# Side-chain requirements for a nanobody against a FERM domain-containing protein

The site on this FERM domain-containing protein from Euteleostomi posed a mixed chemical problem. Its strands presented arginines, which are costly to bury without a counter-charge, while leucines, prolines and aromatic residues, many in loops, offered an irregular apolar surface. A single nanobody had to accommodate both.

Target sequence: MLSRFMSGSLRNLEREYNCTVRLLDDSEYTCTIQRDAKGQYLFDLICHHLNLLEKDYFGIRYVDPDKQRHWLGFTKCIAKQMKSQPPFTMCLRVKFYPPDPAALKEEITRCL

Starting nanobody: QLQLQESGPGLVKPSETLSLTCTVSGGPVIGSLVFVGWIRQPPGKGLEWIGHIYKSGDTDYNPSLENRVTISVDTSKNQFSLKLSSVTAADTAVYYCARRSFSPSNFKNNEVRGQGTLVTVSS

In silico complex, binder last:
Amino acid sequence: MLSRFMSGSLRNLEREYNCTVRLLDDSEYTCTIQRDAKGQYLFDLICHHLNLLEKDYFGIRYVDPDKQRHWLGFTKCIAKQMKSQPPFTMCLRVKFYPPDPAALKEEITRCL
Amino acid sequence: QLQLQESGPGLVKPSETLSLTCTVSGGPVIGSLVFVGWIRQPPGKGLEWIGHIYKSGDTDYNPSLENRVTISVDTSKNQFSLKLSSVTAADTAVYYCARRSFSPSNFKNNEVRGQGTLVTVSS
Repeated sequence: MLSRFMSGSLRNLEREYNCTVRLLDDSEYTCTIQRDAKGQYLFDLICHHLNLLEKDYFGIRYVDPDKQRHWLGFTKCIAKQMKSQPPFTMCLRVKFYPPDPAALKEEITRCL
Repeated sequence: QLQLQESGPGLVKPSETLSLTCTVSGGPVIGSLVFVGWIRQPPGKGLEWIGHIYKSGDTDYNPSLENRVTISVDTSKNQFSLKLSSVTAADTAVYYCARRSFSPSNFKNNEVRGQGTLVTVSS
């Protein structure tokens, strides 16, 4: 625990955590986030990295300590909502099906 | 040209398992930027997402159906399937299979959907 304490002190001074996001092609995107970073920040990093244009179709999914799957809340602090220890691991996944504009309105209401 | 064709029984008895297969021609059924799934439209209602499966074997299912749904892929036959257990009259719908792919450069999505097949749940 001494090495973790030393590492934790350095990260506290920098206020950063390591994140790994598994992408759709099974490759991994690794980055660092501020301790108070919200989900939108991480999503924007991934969208920029992938040149992802149709952002509304995607979300970031994580698994909590009870093995339940969640969509990362974009307006919430990443660290607080995940309730797990860093480093954080997550996945980029597709949210909206079907992409029919008329049905999308009903699908959004029901799925969200 | 990429095409999807649903197949399976049009009539299923209550409490039994609805089973459909989708055959993909003109492209691979699954891939690193390709995933497949099912949607349905109950009579007089909008489209309802059922679920989809990624190359990794990971699935995402509609929470309202997830305890009754299994989607699987058979790459040797270039097919994927839906099983919906314990059906009731509420599961009567037109069922569509769908294949979504993303371009590698900008992740622009493309969807191809089957013609749909009516499945009626009735005694």

All structures and effects on binding were computed predictions, and none was measured. Numbering is sequential along each chain rather than by an antibody scheme. Target residues are identified as such; all others belong to the nanobody.

In the starting model, Asp58 of CDR2 formed a salt bridge with target Arg93, and Asp60 did so with target Arg61 and Arg69. Phe102 and Phe107 of CDR3 covered the apolar surface around target Leu24. Each step was made on, and compared with, the current lead, initially this starting design.

## CDR2 and the CDR3 loop contacts

In step 1, Asp60→Ile + Glu111→Trp was predicted to be deleterious. Asp60 had paired with two arginines and Glu111 had rested on target Pro99, but the variant could not be placed reliably. Loss of the counter-charge was a plausible cause, though inseparable from the added bulk of tryptophan.

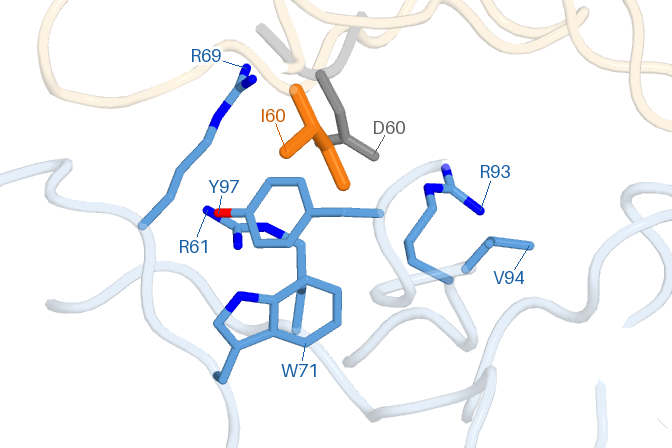
Asp60→Ile near target Arg61, Arg69 and Trp71, with the old side chain in gray, the new one in orange and target residues in blue. The close-ups each come from a single predicted structure, whose polar contacts are dashed; the text follows the consensus of the predictions, so the two can differ.

Asp58→Gln + Asn106→His, in step 2, weakened the modelled interaction. No dependable pose emerged to show what became of the bridge to target Arg93 or of Asn106's contact with target Leu53, although a neutral amide cannot form an ion pair.

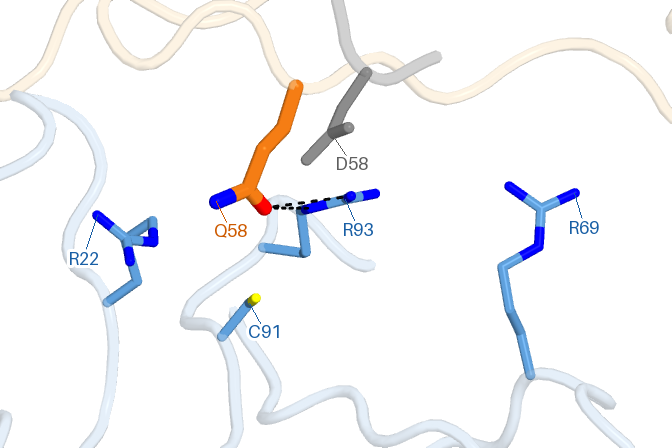
Asp58→Gln near target Arg69 and Arg93.

Step 3, Tyr54→Trp + Asn106→His, was predicted to be strongly deleterious. Tyr54 had lain against target Leu24 and Arg93 while hydrogen bonding to the backbone of target Val94. A larger indole might not reproduce that geometry, but the pose was uncertain and His106, shared with step 2, may have contributed.

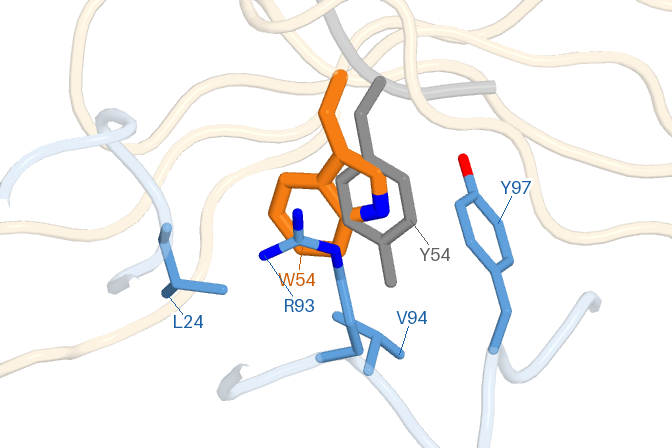
Tyr54→Trp near target Leu24, Arg93 and Val94.

Ser105→Gln + Asn109→Pro was predicted to be neutral in step 4. Gln105 gained a backbone hydrogen bond to target Asn51, while position 109 exchanged hydrogen bonds to target Glu54 for packing against target Tyr57. Gains and losses may have balanced.

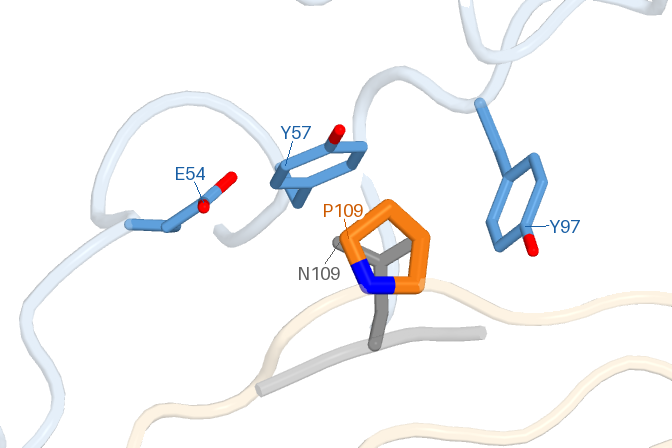
Asn109→Pro near target Glu54 and Tyr57.

In step 5, Ser105→Asn alone left the modelled interaction essentially unchanged. Serine had only grazed target Leu50 and Asn51, and the new backbone hydrogen bond to the latter apparently added little.

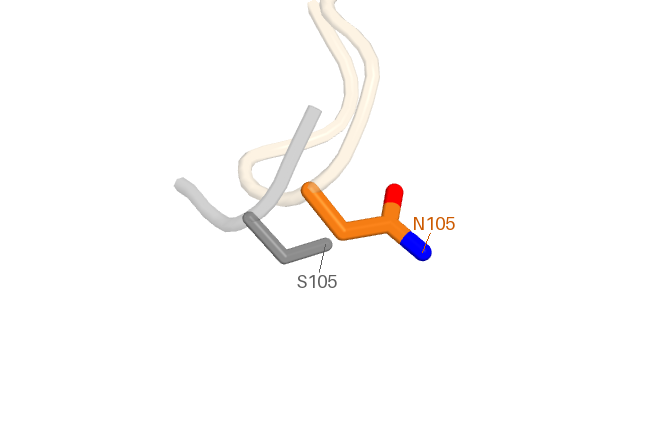
Ser105→Asn, with no target residue near enough to be drawn.

For His52→Leu, step 6, the predicted effect was neutral. Contact moved from target Tyr97 to target Val94 and Phe96, with some rearrangement of neighbouring contacts, suggesting that either packing was acceptable. The starting design remained the current lead.

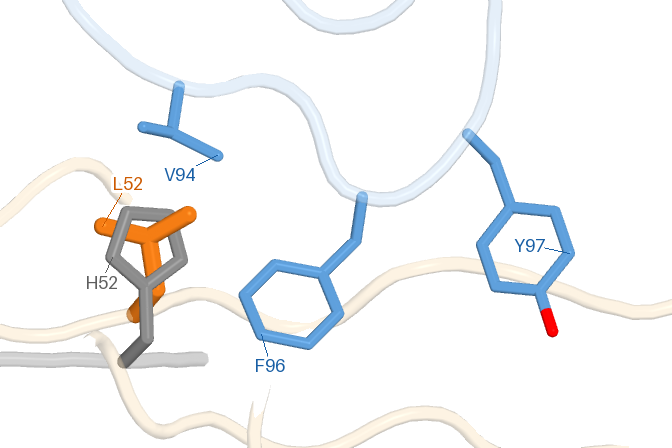
His52→Leu near target Val94, Phe96 and Tyr97.

## The leucine patch and its surroundings

Step 7 combined Asp60→Glu + Phe107→Tyr, and the modelled interaction became much stronger. Glu60 kept both salt bridges and also reached target Trp71, presumably through its extra methylene. Tyr107 retained target Leu24, Leu50 and Leu52 and added target Phe58. The pose shifted, and Ser32 left target Asp25. Neither mutation could be credited alone, and both entered the current lead.

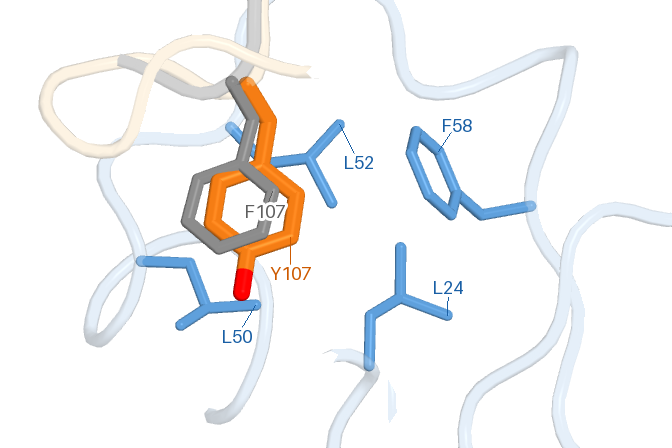
Phe107→Tyr among target Leu24, Leu50, Leu52 and Phe58.

Phe35→Ala + Ser105→Leu, step 8, made little difference to predicted binding and was not retained. Alanine gave up the ring's packing against target Val94 and Tyr97, while Leu105 stayed as peripheral as serine. The contacts did not explain this tolerance.

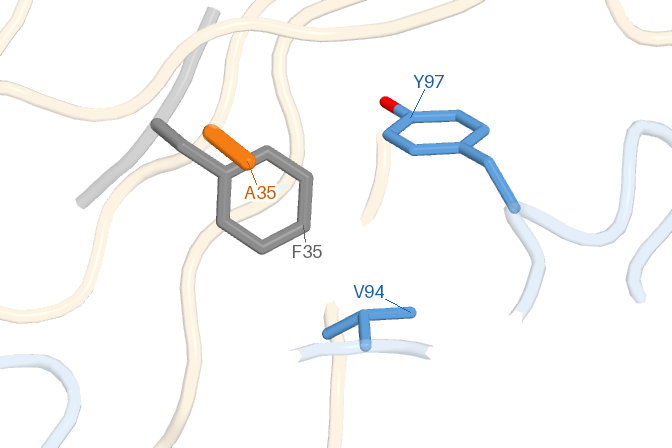
Phe35→Ala near target Val94 and Tyr97.

With Asn106→Val + Asn109→Val in step 9, the modelled interaction grew weaker. Position 106 lost its packing and backbone hydrogen bond with target Leu53, and position 109 traded target Glu54 for target Tyr57 as the pose moved. A similar trade had been tolerated in step 4, pointing tentatively to position 106.

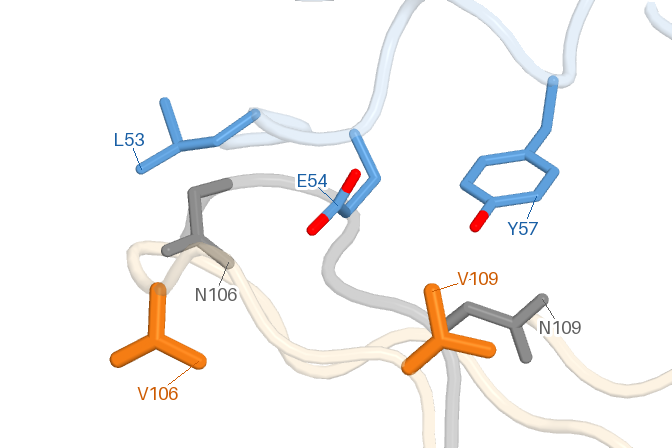
Asn106→Val + Asn109→Val near target Leu53, Glu54 and Tyr57, with the old binder laid onto the new pose.

Step 10, Ser105→Leu + Tyr107→Glu, was predicted to be deleterious. Neither new residue held a steady contact, and the nanobody shifted, drawing Leu33 away from target Leu24 and Asp25. Since Leu105 had been tolerated earlier, the likelier cause was replacing an aromatic ring with a charge among leucines.

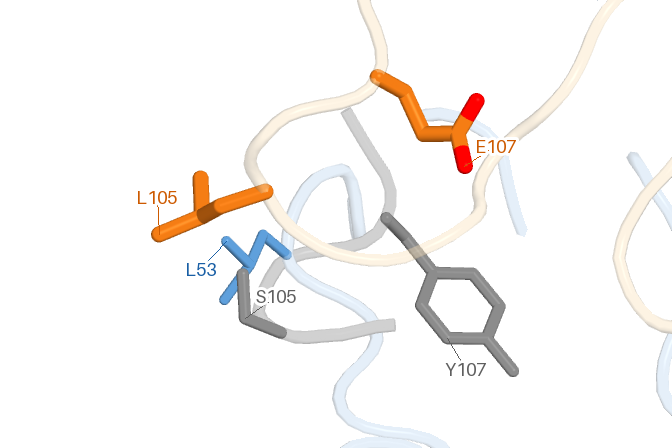
Ser105→Leu + Tyr107→Glu with target Leu53, the old binder being laid onto the new pose.

Leu33→Val + Lys108→Ala lowered predicted binding in step 11. In an altered pose, the shorter valine kept target Asp25 but no longer reached target Leu24, and alanine lost lysine's marginal contact with target Glu54. Reduced apolar burial offered one explanation.

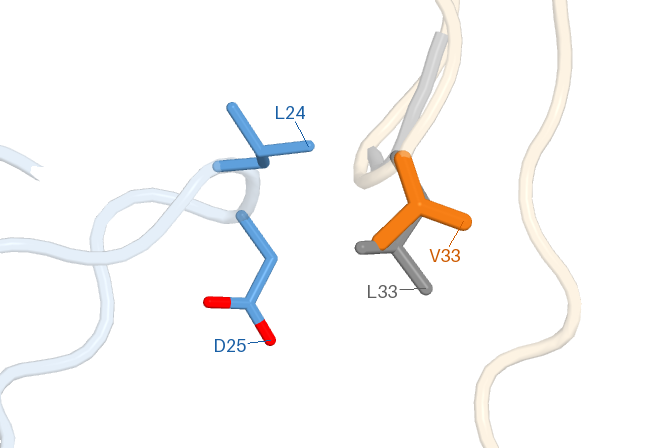
Leu33→Val near target Leu24 and Asp25.

## CDR3 and the target's tyrosine–proline loop

In step 12, Ala98→Phe + Asn109→Tyr was predicted to be beneficial, and both were carried forward. The pose shifted, but the contacts did not account for the gain. Phe98 had no steady partner where alanine had brushed target Tyr97, and Tyr109 merely skimmed target Glu54, to which Asn109 had made a backbone hydrogen bond.

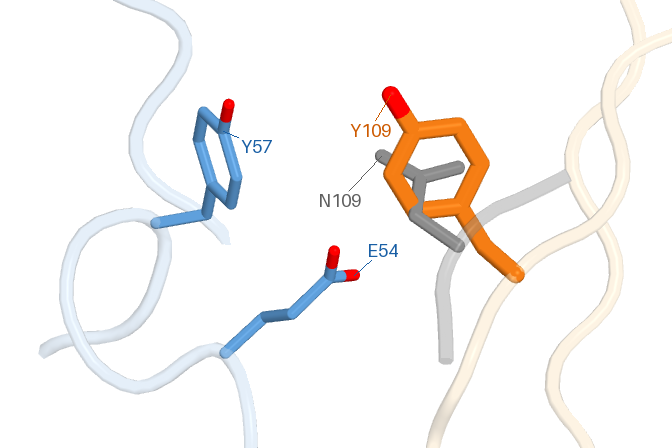
Asn109→Tyr near target Glu54 and Tyr57.

Arg100→Ile, step 13, strengthened the modelled interaction and joined the current lead. Arginine had by then lacked any stable contact, whereas isoleucine settled against target Tyr97, Pro98 and Pro99, whose rings probably suited a compact hydrocarbon better than a flexible cation. Phe35 also gained target Pro98 and Phe102 gained target Tyr57 and Val94, although Tyr107 lost target Phe58.

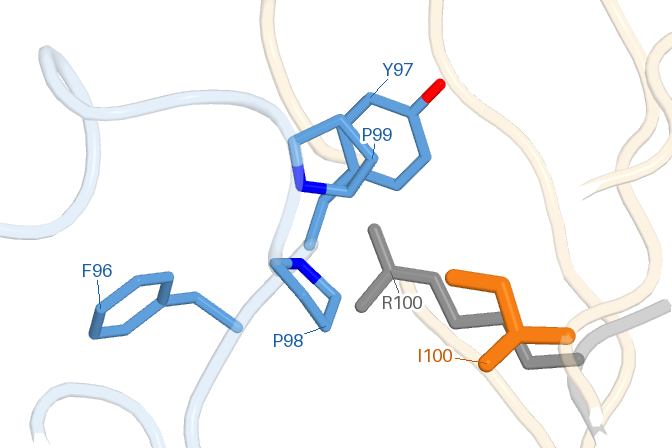
Arg100→Ile near target Tyr97, Pro98 and Pro99.

The reversion Phe98→Ala in step 14 was predicted to be deleterious. In the current lead, Phe98 now lay against target Tyr97, which alanine hardly reached. Phe35, Ile100 and Tyr109 all lost target Pro98 as well, suggesting that the ring supported the surrounding packing.

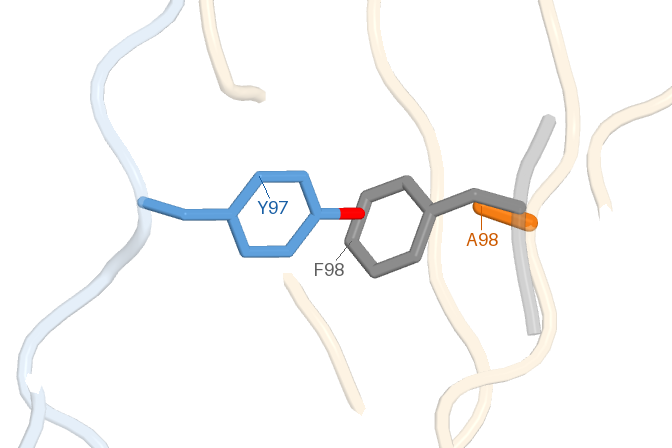
Phe98→Ala beside target Tyr97.

## The arginine-bearing strands and flanking CDR contacts

Step 15, Glu60→Asp + Glu111→Phe, made the modelled interaction much weaker. Glu60 had engaged target Arg61, Arg69 and Trp71, and Glu111 had both touched and hydrogen bonded to target Tyr97. Shorter reach and a lost hydrogen-bond acceptor could each have mattered, but the variant gave no trustworthy pose.

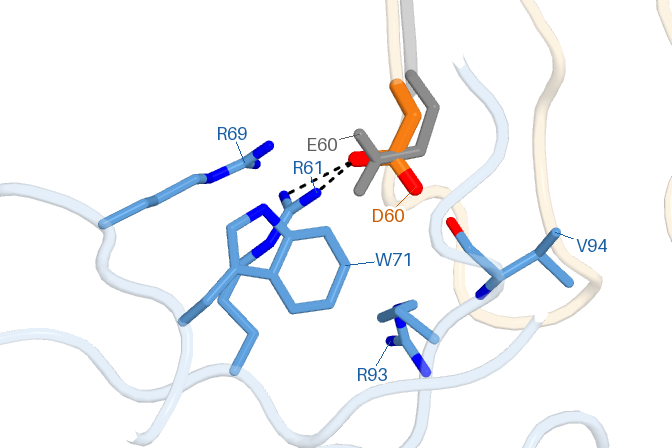
Glu60→Asp near target Arg61, Arg69 and Trp71.

Asp58→Arg + Asn106→Tyr was predicted to be strongly deleterious in step 16. The original residues had contacted target Arg93 and Leu53, respectively, and their replacements could not be positioned with confidence. Repulsion between arginines was a reasonable inference, though tyrosine may have added to the cost.

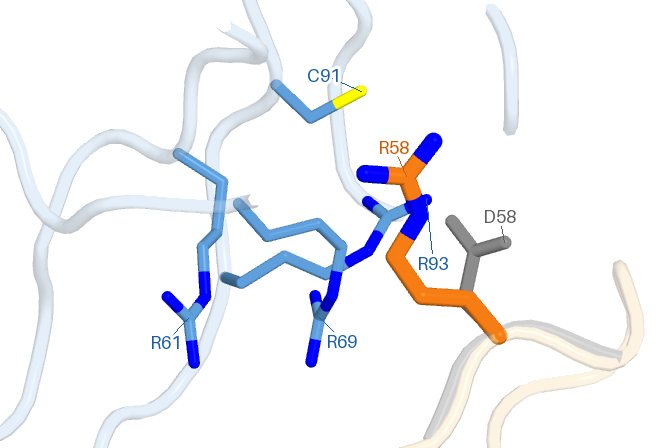
Asp58→Arg near target Arg61, Arg69 and Arg93, with the variant laid onto the earlier design's pose.

Under Ser32→His + Phe35→Pro, step 17, predicted binding fell sharply. His32 made fuller contact with target Asp25, but Pro35 abandoned target Val94 and Pro98, and Ile100, Phe102 and Asn106 each lost a partner. Alanine had been tolerated at position 35 in an earlier lead, so proline may have distorted the backbone, or the ring may have become more important. An effect of His32 could not be excluded.

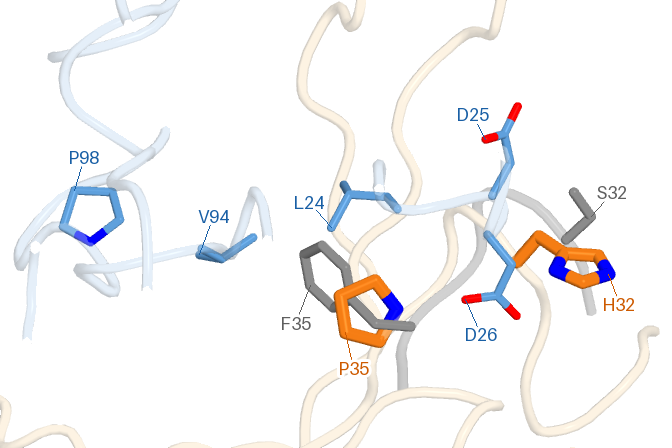
Ser32→His + Phe35→Pro near target Asp25, Val94 and Pro98.

In step 18, Asp58→Glu + Tyr107→Phe greatly weakened the modelled interaction. Glu58 kept the salt bridge to target Arg93 but no longer packed against it, Phe107 lost target Leu24, and Asn106 lost target Leu53. Both mutations were conservative, suggesting that exact geometry mattered at one or both positions.

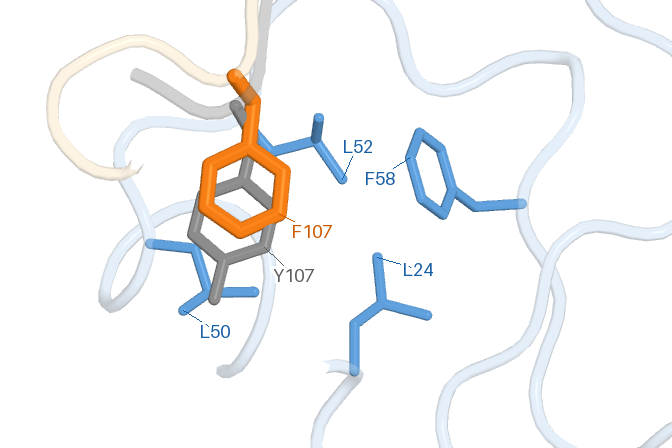
Tyr107→Phe among target Leu24, Leu50, Leu52 and Phe58.

## The interface as a whole

The best design was the lead from step 13, carrying Asp60→Glu + Ala98→Phe + Arg100→Ile + Phe107→Tyr + Asn109→Tyr. Its interface was modelled with confidence, and it was predicted to bind far better than the start.

Final nanobody: QLQLQESGPGLVKPSETLSLTCTVSGGPVIGSLVFVGWIRQPPGKGLEWIGHIYKSGDTEYNPSLENRVTISVDTSKNQFSLKLSSVTAADTAVYYCFRISFSPSNYKYNEVRGQGTLVTVSS

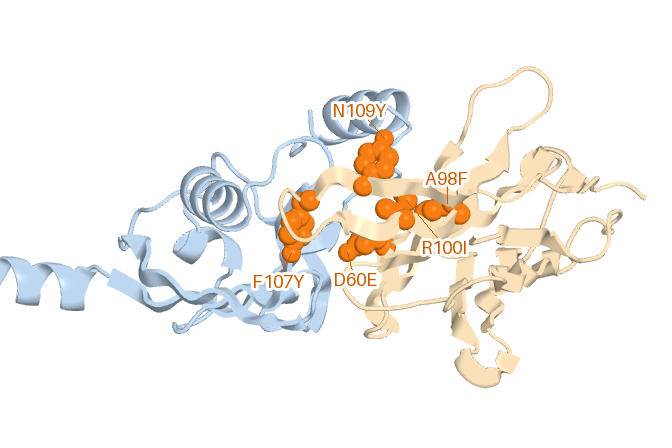
The final complex, with the target in pale blue, the binder in pale orange and side chains that differ from the start as orange spheres.

The predictions favored acids facing the target's arginines, specifically Asp58 against target Arg93 and Glu60 against target Arg61 and Arg69. They favored apolar or aromatic cover around target Leu24 from Leu33, Tyr54, Phe102 and Tyr107. Along target Tyr97 to Pro99, they favored Phe98 and Ile100, the only preferences isolated by single mutations, accompanied by Phe35, Tyr109 and a hydrogen-bonding Glu111.

Positions 52 and 105 appeared tolerant. The changes to avoid, all inferred from paired mutations, were removing or reversing the CDR2 negative charges, altering the final lengths of those acids, replacing Asn106, and introducing a charge at 107, proline at 35, tryptophan at 54 or an aromatic ring at 111.